Researcher: The target is a predicted cysteine synthase from Clostridium kluyveri, possibly just one domain of it: MIEDVEEKGLINKDTVIIEPISGNTGIGLAFVAAAKRYHIIITMPESMSDERKKPLKALNVELILTPAKDGMKGAIRRAEELSFQIENSFQPQQ

The starting nanobody, numbered sequentially along its chain, is: QVQLVESGGGLVQAGGSLRLSCAASGFTYEVWRMEWYRQAPGKEREGVASDEGDGHGTRYADSVKGRFTISRDNAKNTVYLQMNSLKPEDTAVYYCNVVLRLEPRLYLIYWGQGTQVTVSA

The two are predicted to dock like this:
């Protein structure tokens, strides 16, 4: 994924990657992005277990916890809000 | 528990001004960012203004640039939205949020309940 979008010129070193995560799906993307030293922002509900948060903290990624009452939809909505606010950003979910 | 209290909404004629306030309390964490969003009937919630915590100052939606000004009083954990030259298109429920910094690179966002702004022709 990341290598493909790099080759297509869709992202550069200054691009902020924004990814909502509900579980282990997508954590692999966070590992690759962090290893390549991209600025990555992860959104997830605050109700996610510490087991799911620990790998992301260890990667030193930027993690935004959203209200538990809003569930995964809240995390997705926040990712979309950040993409609107950050001019050079990319959401890989699509 | 975290509480956000918006105030200052109301009815105003086109061309008029309003000042919204949002006071955040109930936490010991650093306030990283405070933002204003709005939602008009039948539309998605949209960003209006933010007071960035990353040193970039403030950001505005294109539709409000030059008319709206966000400011923050860190001592009171209060954000303001000065809205000038109001248009009927600005009619919406205005929401504030607070982004708290729990640890470096770990943030938590909370939302207020909203305040109605109605701009009559």
């Amino acid at each position: 994924m990341i290598e493909d979008v790099e080759e297509k010129g869709l992202i550069n070193k200054d691009t902020v990657i924004i990814e909502p995560i509900s579980g282990n799906t997508g954590i692999g993307l966070a590992f690759v992005a962090a290893a390549k030293r991209y600025h990555i922002i992860i959104t997830m509900p605050e109700s996610m277990s510490d087991e799911r948060k620990k790998p992301l903290k260890a990667l030193n990624v930027e993690l935004i916890l959203t209200p538990a009452k809003d569930g995964m939809k809240g995390a997705i909505r926040r990712a979309e809000e950040l993409s609107f606010q950050i001019e050079n950003s990319f959401q890989p979910q699509q | 528990q975290v509480q956000l209290v918006e105030s200052g909404g109301g009815l105003v004629q086109a061309g008029g001004s309003l000042r919204l306030s949002c006071a955040a309390s109930g936490f010991t964490y650093e306030v990283w960012r405070m933002e204003w969003y709005r939602q008009a009937p039948g539309k998605e919630r949209e960003g209006v203004a933010s007071d960035e915590g990353d040193g970039h100052g403030t950001r505005y939606a294109d539709s409000v640039k030059g008319r709206f000004t966000i400011s923050r009083d860190n001592a009171k954990n209060t954000v303001y939205l000065q809205m000038n030259s109001l248009k009927p298109e600005d009619t919406a429920v205005y929401y504030c949020n607070v982004v708290l910094r729990l640890e470096p690179r770990l943030y938590l966002i909370y939302w207020g309940q909203g305040t109605q702004v109605t701009v009559s022709a």

Modeller: Every structure and effect on binding here is a prediction, presumably a sensible guess, and none is a measurement.

Researcher: The first mutant carries E103Q and L108V, both in CDR3. How does it compare with the start?

Modeller: Predicted binding is sharply reduced, and no reliable complex emerges. In the starting binder, Glu103 only grazes target Lys57, while Leu108 rests against target Glu46 and Leu65. Losing a charge or shortening the leucine could each matter, but I can't separate them. The start remains the incumbent.

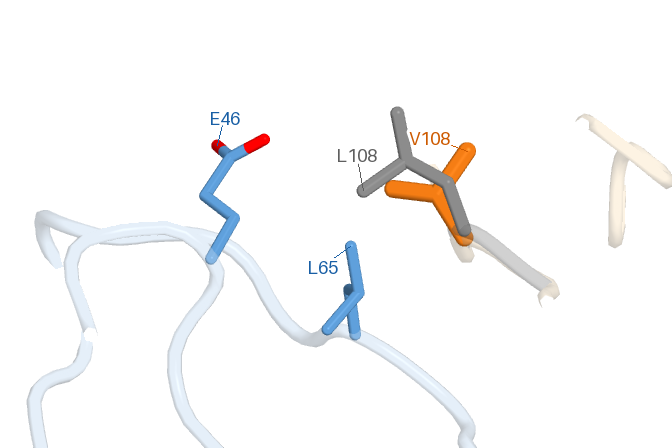
L108V beside Glu46 and Leu65, with the old side chain gray, the new one orange and target residues blue. Each close-up shows one of several predicted models, with close polar atoms joined by dashes; the text goes by what most predictions agree on, which may be fewer bonds.

Researcher: What about Y107V with Y110K, also in CDR3?

Modeller: This pair greatly reduces predicted binding, leaving the binder's placement uncertain. Its Tyr107 lies against target Glu62 and Ile64 and forms backbone hydrogen bonds with Leu63 and Leu65, pairing with a target strand. Valine may be too short to cover that surface, though the lysine replacing Tyr110, at the fringe near target Glu46, could also be responsible.

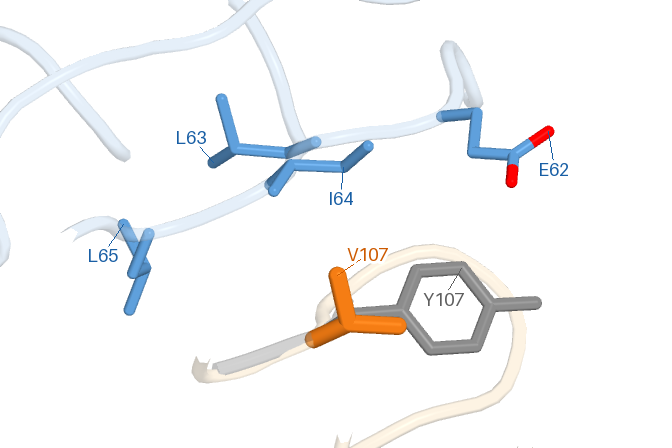
Y107V with target Glu62, Leu63, Ile64 and Leu65.

Researcher: And R105T alone, in the same loop?

Modeller: Predicted binding is heavily reduced, with no dependable docking. The binder's Arg105 pairs its backbone with target Leu63, lies along Asn60 and Val61, and hydrogen-bonds to the Asn60 backbone. Short, branched threonine probably can't reproduce that reach.

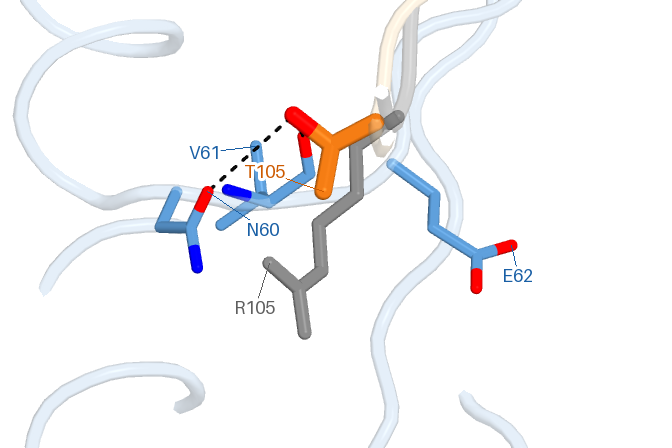
R105T near target Asn60, Val61 and Glu62.

Researcher: What does L108Q do?

Modeller: It improves predicted binding. Like leucine, the binder's Gln108 sits against target Leu65, but its amide also hydrogen-bonds to Glu46, which leucine could only touch. That seems a better match for a spot that is part greasy and part charged. Binder Arg105 also gains contact with target Glu62. This mutant becomes the incumbent.

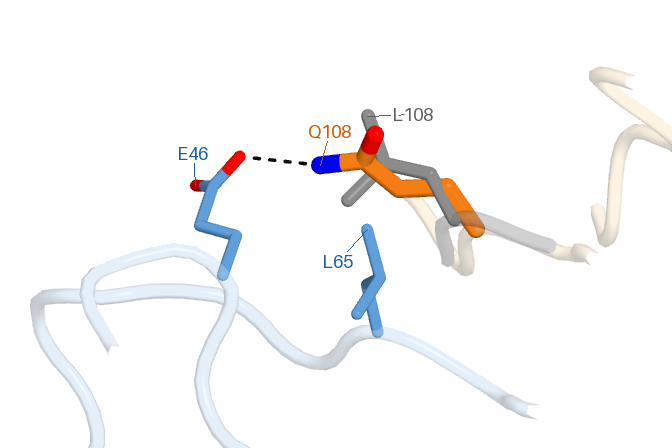
L108Q alongside target Glu46 and Leu65.

Researcher: On that background, how does L106I fare in CDR3?

Modeller: Predicted binding is essentially unchanged. Isoleucine keeps the leucine's hydrophobic contacts with target Leu63 and Leu65 and adds one with Lys57, to no clear benefit. Either isomer seems to cover the patch, and Leu106 stays.

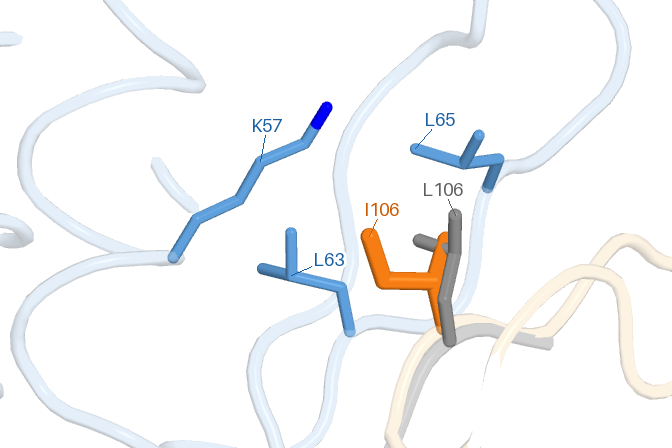
L106I among target Lys57, Leu63 and Leu65.

Researcher: Suppose R105Q comes together with Y107F.

Modeller: They leave predicted binding about the same, so neither is kept. The binder's Gln105 retains the backbone pairing with target Leu63 and still touches Asn60, but loses the hydrogen bond to Asn60 and the contacts with Val61 and Glu62. Phe107 preserves the tyrosine's contacts, suggesting the hydroxyl is dispensable. A new salt bridge from binder Glu103 to target Lys57 may offset the losses.

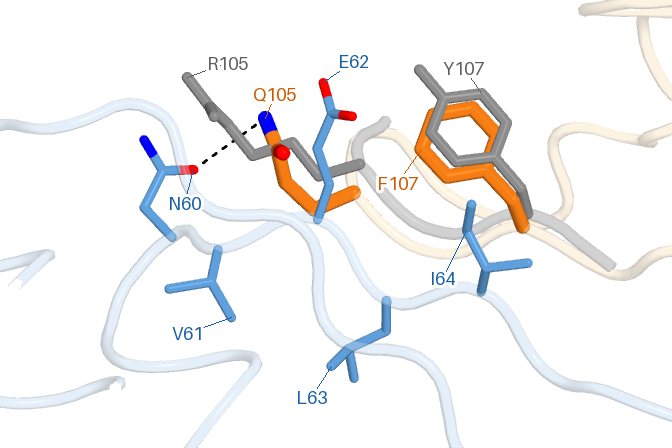
R105Q and Y107F along the target stretch from Asn60 to Ile64.

Researcher: What happens with I109V, further along CDR3?

Modeller: There is little change in predicted binding. Valine keeps the isoleucine's backbone hydrogen bond to target Leu65 and its contact with Arg78, but no longer reaches Thr66. That contact apparently matters little. The incumbent stands.

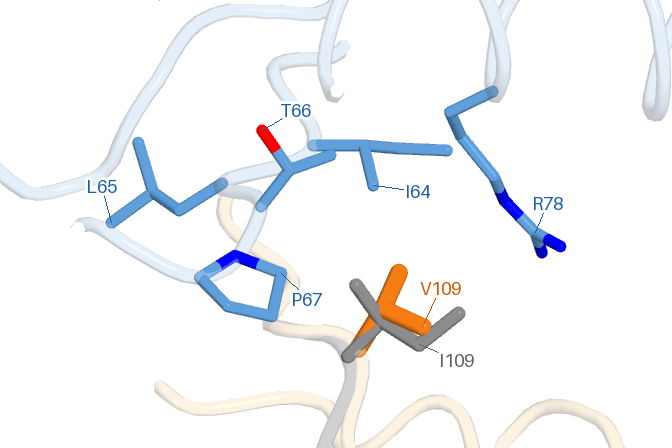
I109V with target Ile64 through Pro67, and Arg78.

Researcher: How about R105I plus L106Y?

Modeller: Predicted binding is much reduced, and no trustworthy arrangement appears. Isoleucine can't make the binder arginine's side-chain hydrogen bond to target Asn60, and it branches near the backbone, as threonine does. Tyrosine may also be too bulky where Leu106 meets target Leu63 and Leu65. Either could account for the drop.

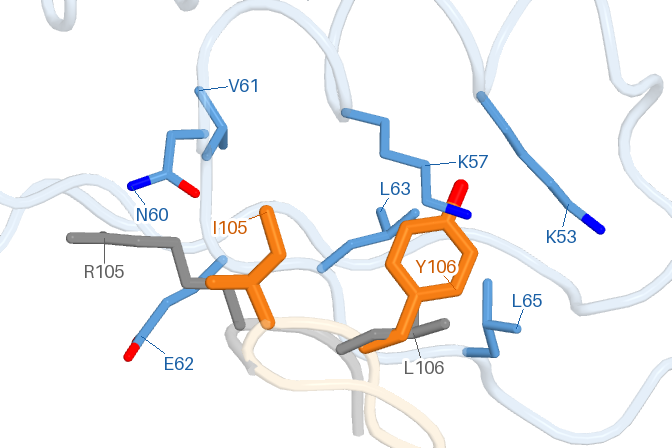
R105I and L106Y near target Lys53, Lys57, Asn60 through Leu63, and Leu65.

Researcher: Next is N97Y, at the base of CDR3, with Y107L.

Modeller: Predicted binding holds roughly level. The binder's Asn97 hardly reaches target Arg78, whereas Tyr97 hydrogen-bonds to Asp70. Leu107 keeps the strand pairing and the Ile64 contact but lets go of Glu62. In the framework, binder Arg45 trades its salt bridge with target Glu81 for one with Asp70. Gains and losses may cancel, and neither mutation is retained.

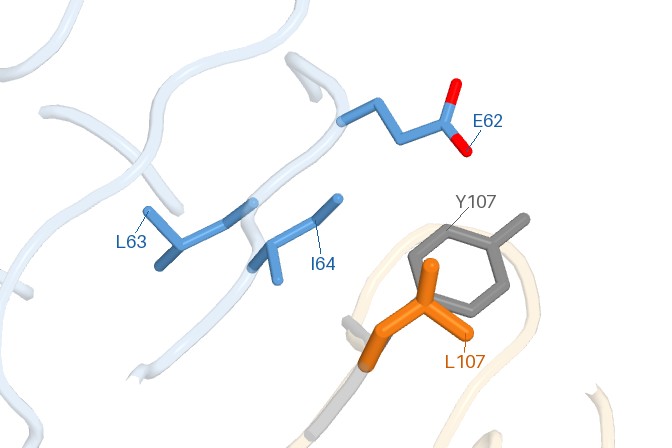
Y107L opposite target Glu62, Leu63 and Ile64.

Researcher: And V99W, also in CDR3?

Modeller: That reduces predicted binding. The binder's Val99 only brushes target Arg78, while tryptophan presses against Ile64, Arg78 and Leu82. However, binder Tyr107 loses target Glu62, and binder Ile109 shifts from Thr66 to Ile64. I infer that the large ring displaces its neighbours, costing more than it adds.

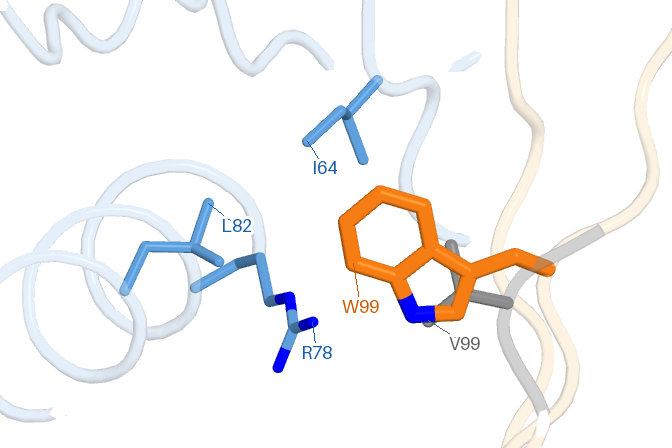
V99W facing target Ile64, Arg78 and Leu82.

Researcher: What do you get from Y107M with I109L?

Modeller: Predicted binding is improved, and this is the new incumbent. The binder's Met107 keeps the tyrosine's strand pairing and contacts with target Glu62 and Ile64. Leu109 still bonds to the Leu65 backbone and touches Arg78, but meets Pro67 instead of Thr66. In CDR1, Trp32 now settles against target Ile64 and Leu82, and Arg33 against Leu82. The slimmer methionine might make room for them, though neither mutation can be credited alone.

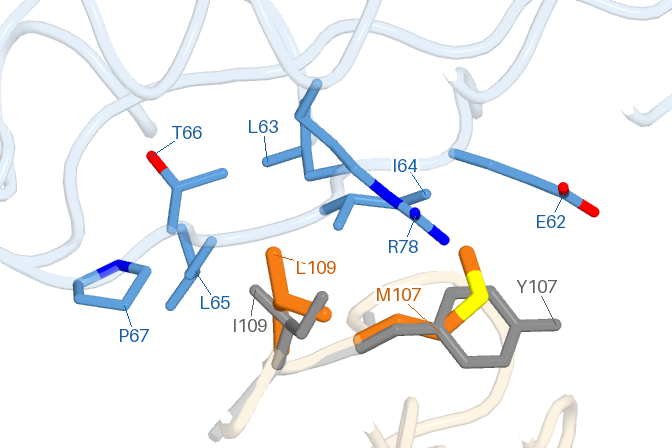
Y107M and I109L with target Glu62 through Pro67, and Arg78.

Researcher: Now the framework mutation G47H, combined with R105P?

Modeller: Predicted binding is drastically reduced, with no convincing complex. Proline lacks a backbone NH and restricts the chain's shape, so it could disrupt the pairing of binder position 105 with target Leu63. Histidine also adds bulk where the binder's Gly47 just skirts target Gln85, so the cause is unsettled.

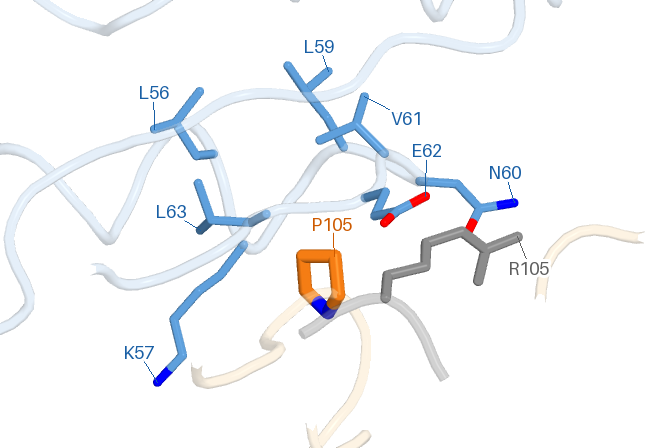
R105P near target Leu56, Lys57 and Leu59 through Leu63.

Researcher: Back at position 99, what does V99L give?

Modeller: Predicted binding is effectively unchanged. Leucine reaches target Ile64, but binder Trp32 loses Ile64 and Leu82, and binder Arg45 loses a backbone hydrogen bond involving target Arg77. As with tryptophan, a larger residue here seems to gain contact at its neighbours' expense. Val99 stays.

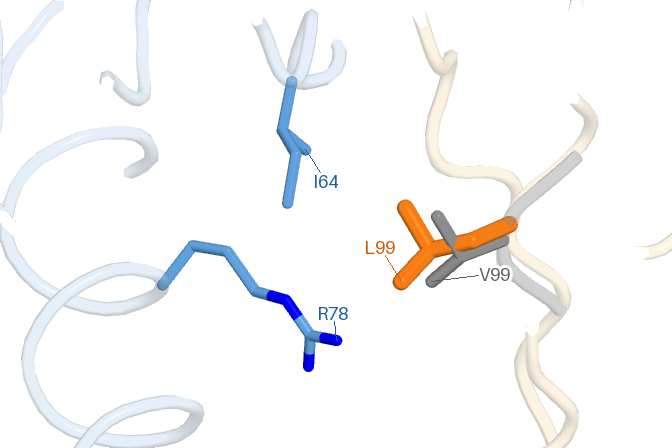
V99L beside target Ile64 and Arg78.

Researcher: In CDR2, what about S50G with E52N?

Modeller: Together they greatly improve predicted binding and become the incumbent. The binder's Ser50 hydrogen-bonds to target Gln85, and Gly50 does so through its backbone. Glu52 only skims target Gln85 and Ile86, and Asn52 has no lasting contact. Binder Arg33 leaves Leu82 and hydrogen-bonds to Gln85, as does Tyr37, while Glu35 nestles against it. Removing the serine side chain may let Gln85 sit deeper, but losing the glutamate's charge could contribute too.

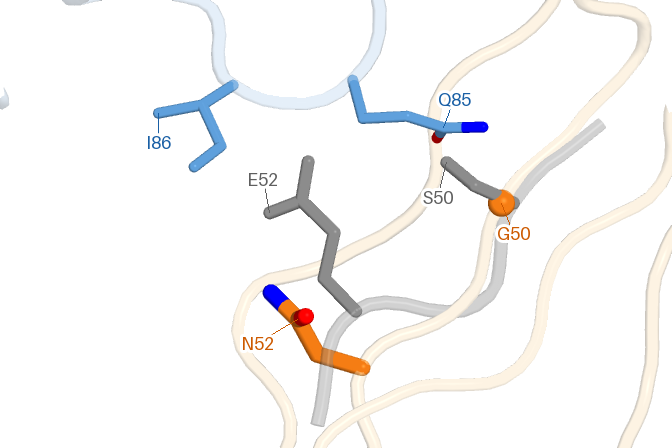
S50G and E52N near target Gln85 and Ile86.

Researcher: How do G47K and E103K compare with that?

Modeller: Predicted binding is severely reduced, and the binder finds no reliable position. Its Gly47 lies just beside target Phe84, where lysine may not fit. Reversing the charge at binder position 103 could also repel target Lys57. Both are plausible, and neither is isolated.

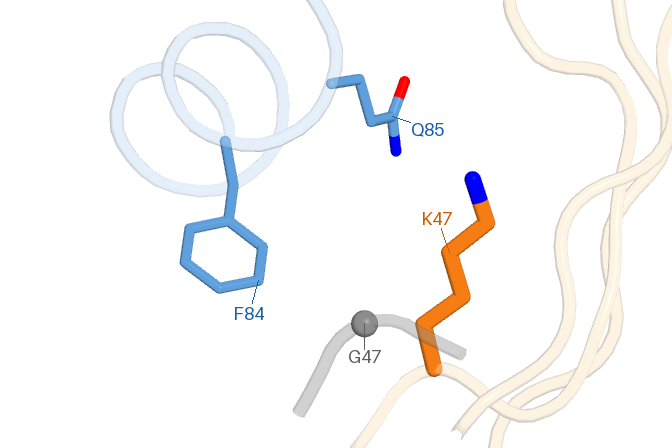
G47K next to target Phe84 and Gln85.

Researcher: And V99A paired with L109Y?

Modeller: The result is a large reduction in predicted binding. The binder's Ala99 loses valine's faint contacts with target Ile64 and Arg78. Tyr109 touches both, but gives up Pro67 and the backbone hydrogen bond to Leu65. Binder Ala49 and Gly50 also lose their backbone bonds to target Gln85. New hydrogen bonds from binder Asn97 to target Arg78 and binder Arg105 to target Asn60 don't compensate. The ring may be shifting the whole binder, though alanine could share the blame.

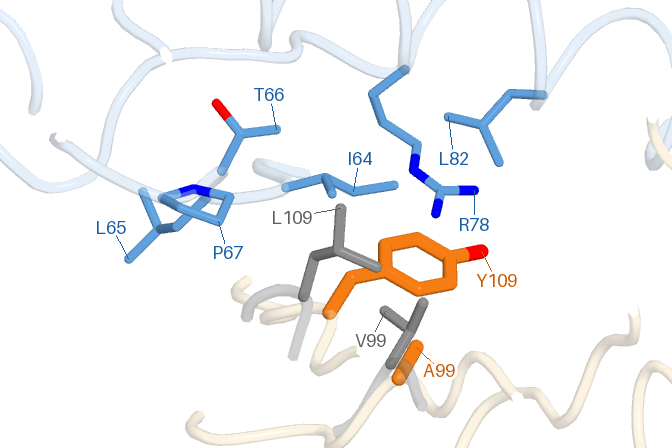
L109Y and V99A among target Ile64 through Pro67, Arg78 and Leu82.

Researcher: What about G50Q with L109F?

Modeller: Predicted binding is again far reduced, with no credible docking. Glutamine puts a side chain where the binder's Gly50 approaches target Gln85, and phenylalanine puts a ring where Leu109 fits between target Pro67 and Arg78. Crowding at either site could explain it. The incumbent stays.

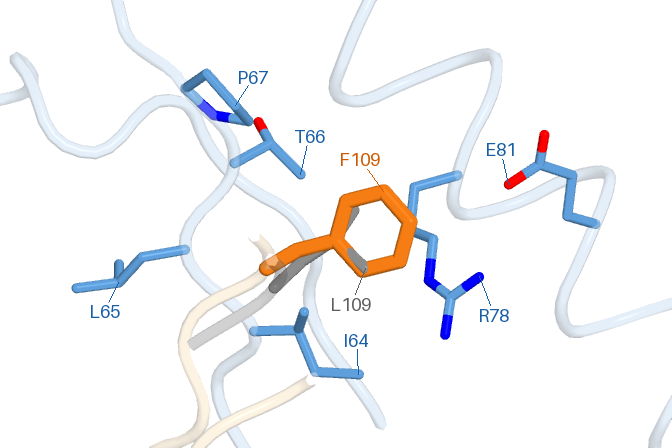
L109F with target Ile64 through Pro67, Arg78 and Glu81.

Researcher: Which design comes out best overall?

Modeller: The one carrying S50G, E52N, Y107M, L108Q and I109L. Its predicted binding is much improved over the start, and its interface is modelled with confidence: QVQLVESGGGLVQAGGSLRLSCAASGFTYEVWRMEWYRQAPGKEREGVAGDNGDGHGTRYADSVKGRFTISRDNAKNTVYLQMNSLKPEDTAVYYCNVVLRLEPRLMQLYWGQGTQVTVSA

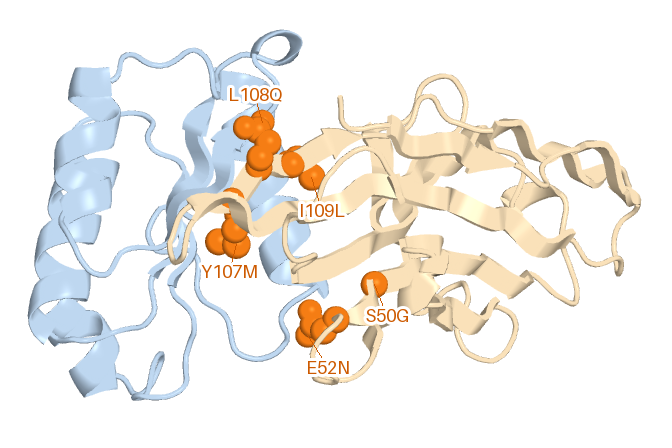
The whole final complex, with the target pale blue, the binder pale orange and side chains that differ from the start as orange spheres.

Researcher: So what does this target want from a binder?

Modeller: The predictions favor a CDR3 that pairs its backbone with target Leu63 and Leu65, through binder positions 105, 107 and 109. Position 105 suits a long polar residue: arginine, or glutamine in the one combination tried. Position 106 takes leucine or isoleucine. At 107, methionine features in the best design, and tyrosine, phenylalanine and leucine also cover target Ile64. The clearest single gain is glutamine at 108, which hydrogen-bonds to target Glu46 while touching Leu65. Position 109 favors an aliphatic side chain against target Arg78.

The other anchor is the target helix bearing Arg78, Glu81 and Gln85. Binder Glu35 and Arg45 supply complementary charges, Arg33 and Tyr37 make hydrogen bonds, and Trp32 covers target Ile64 and Leu82. Glycine at 50, together with asparagine at 52, is favored near Gln85.

The predictions argue against threonine at 105 and tryptophan at 99. With less certainty, since these come only in pairs, they also disfavor isoleucine or proline at 105, tyrosine at 106, valine at 107 or 108, aromatic rings at 109, loss of the acid at 103, and large side chains at 47 or 50.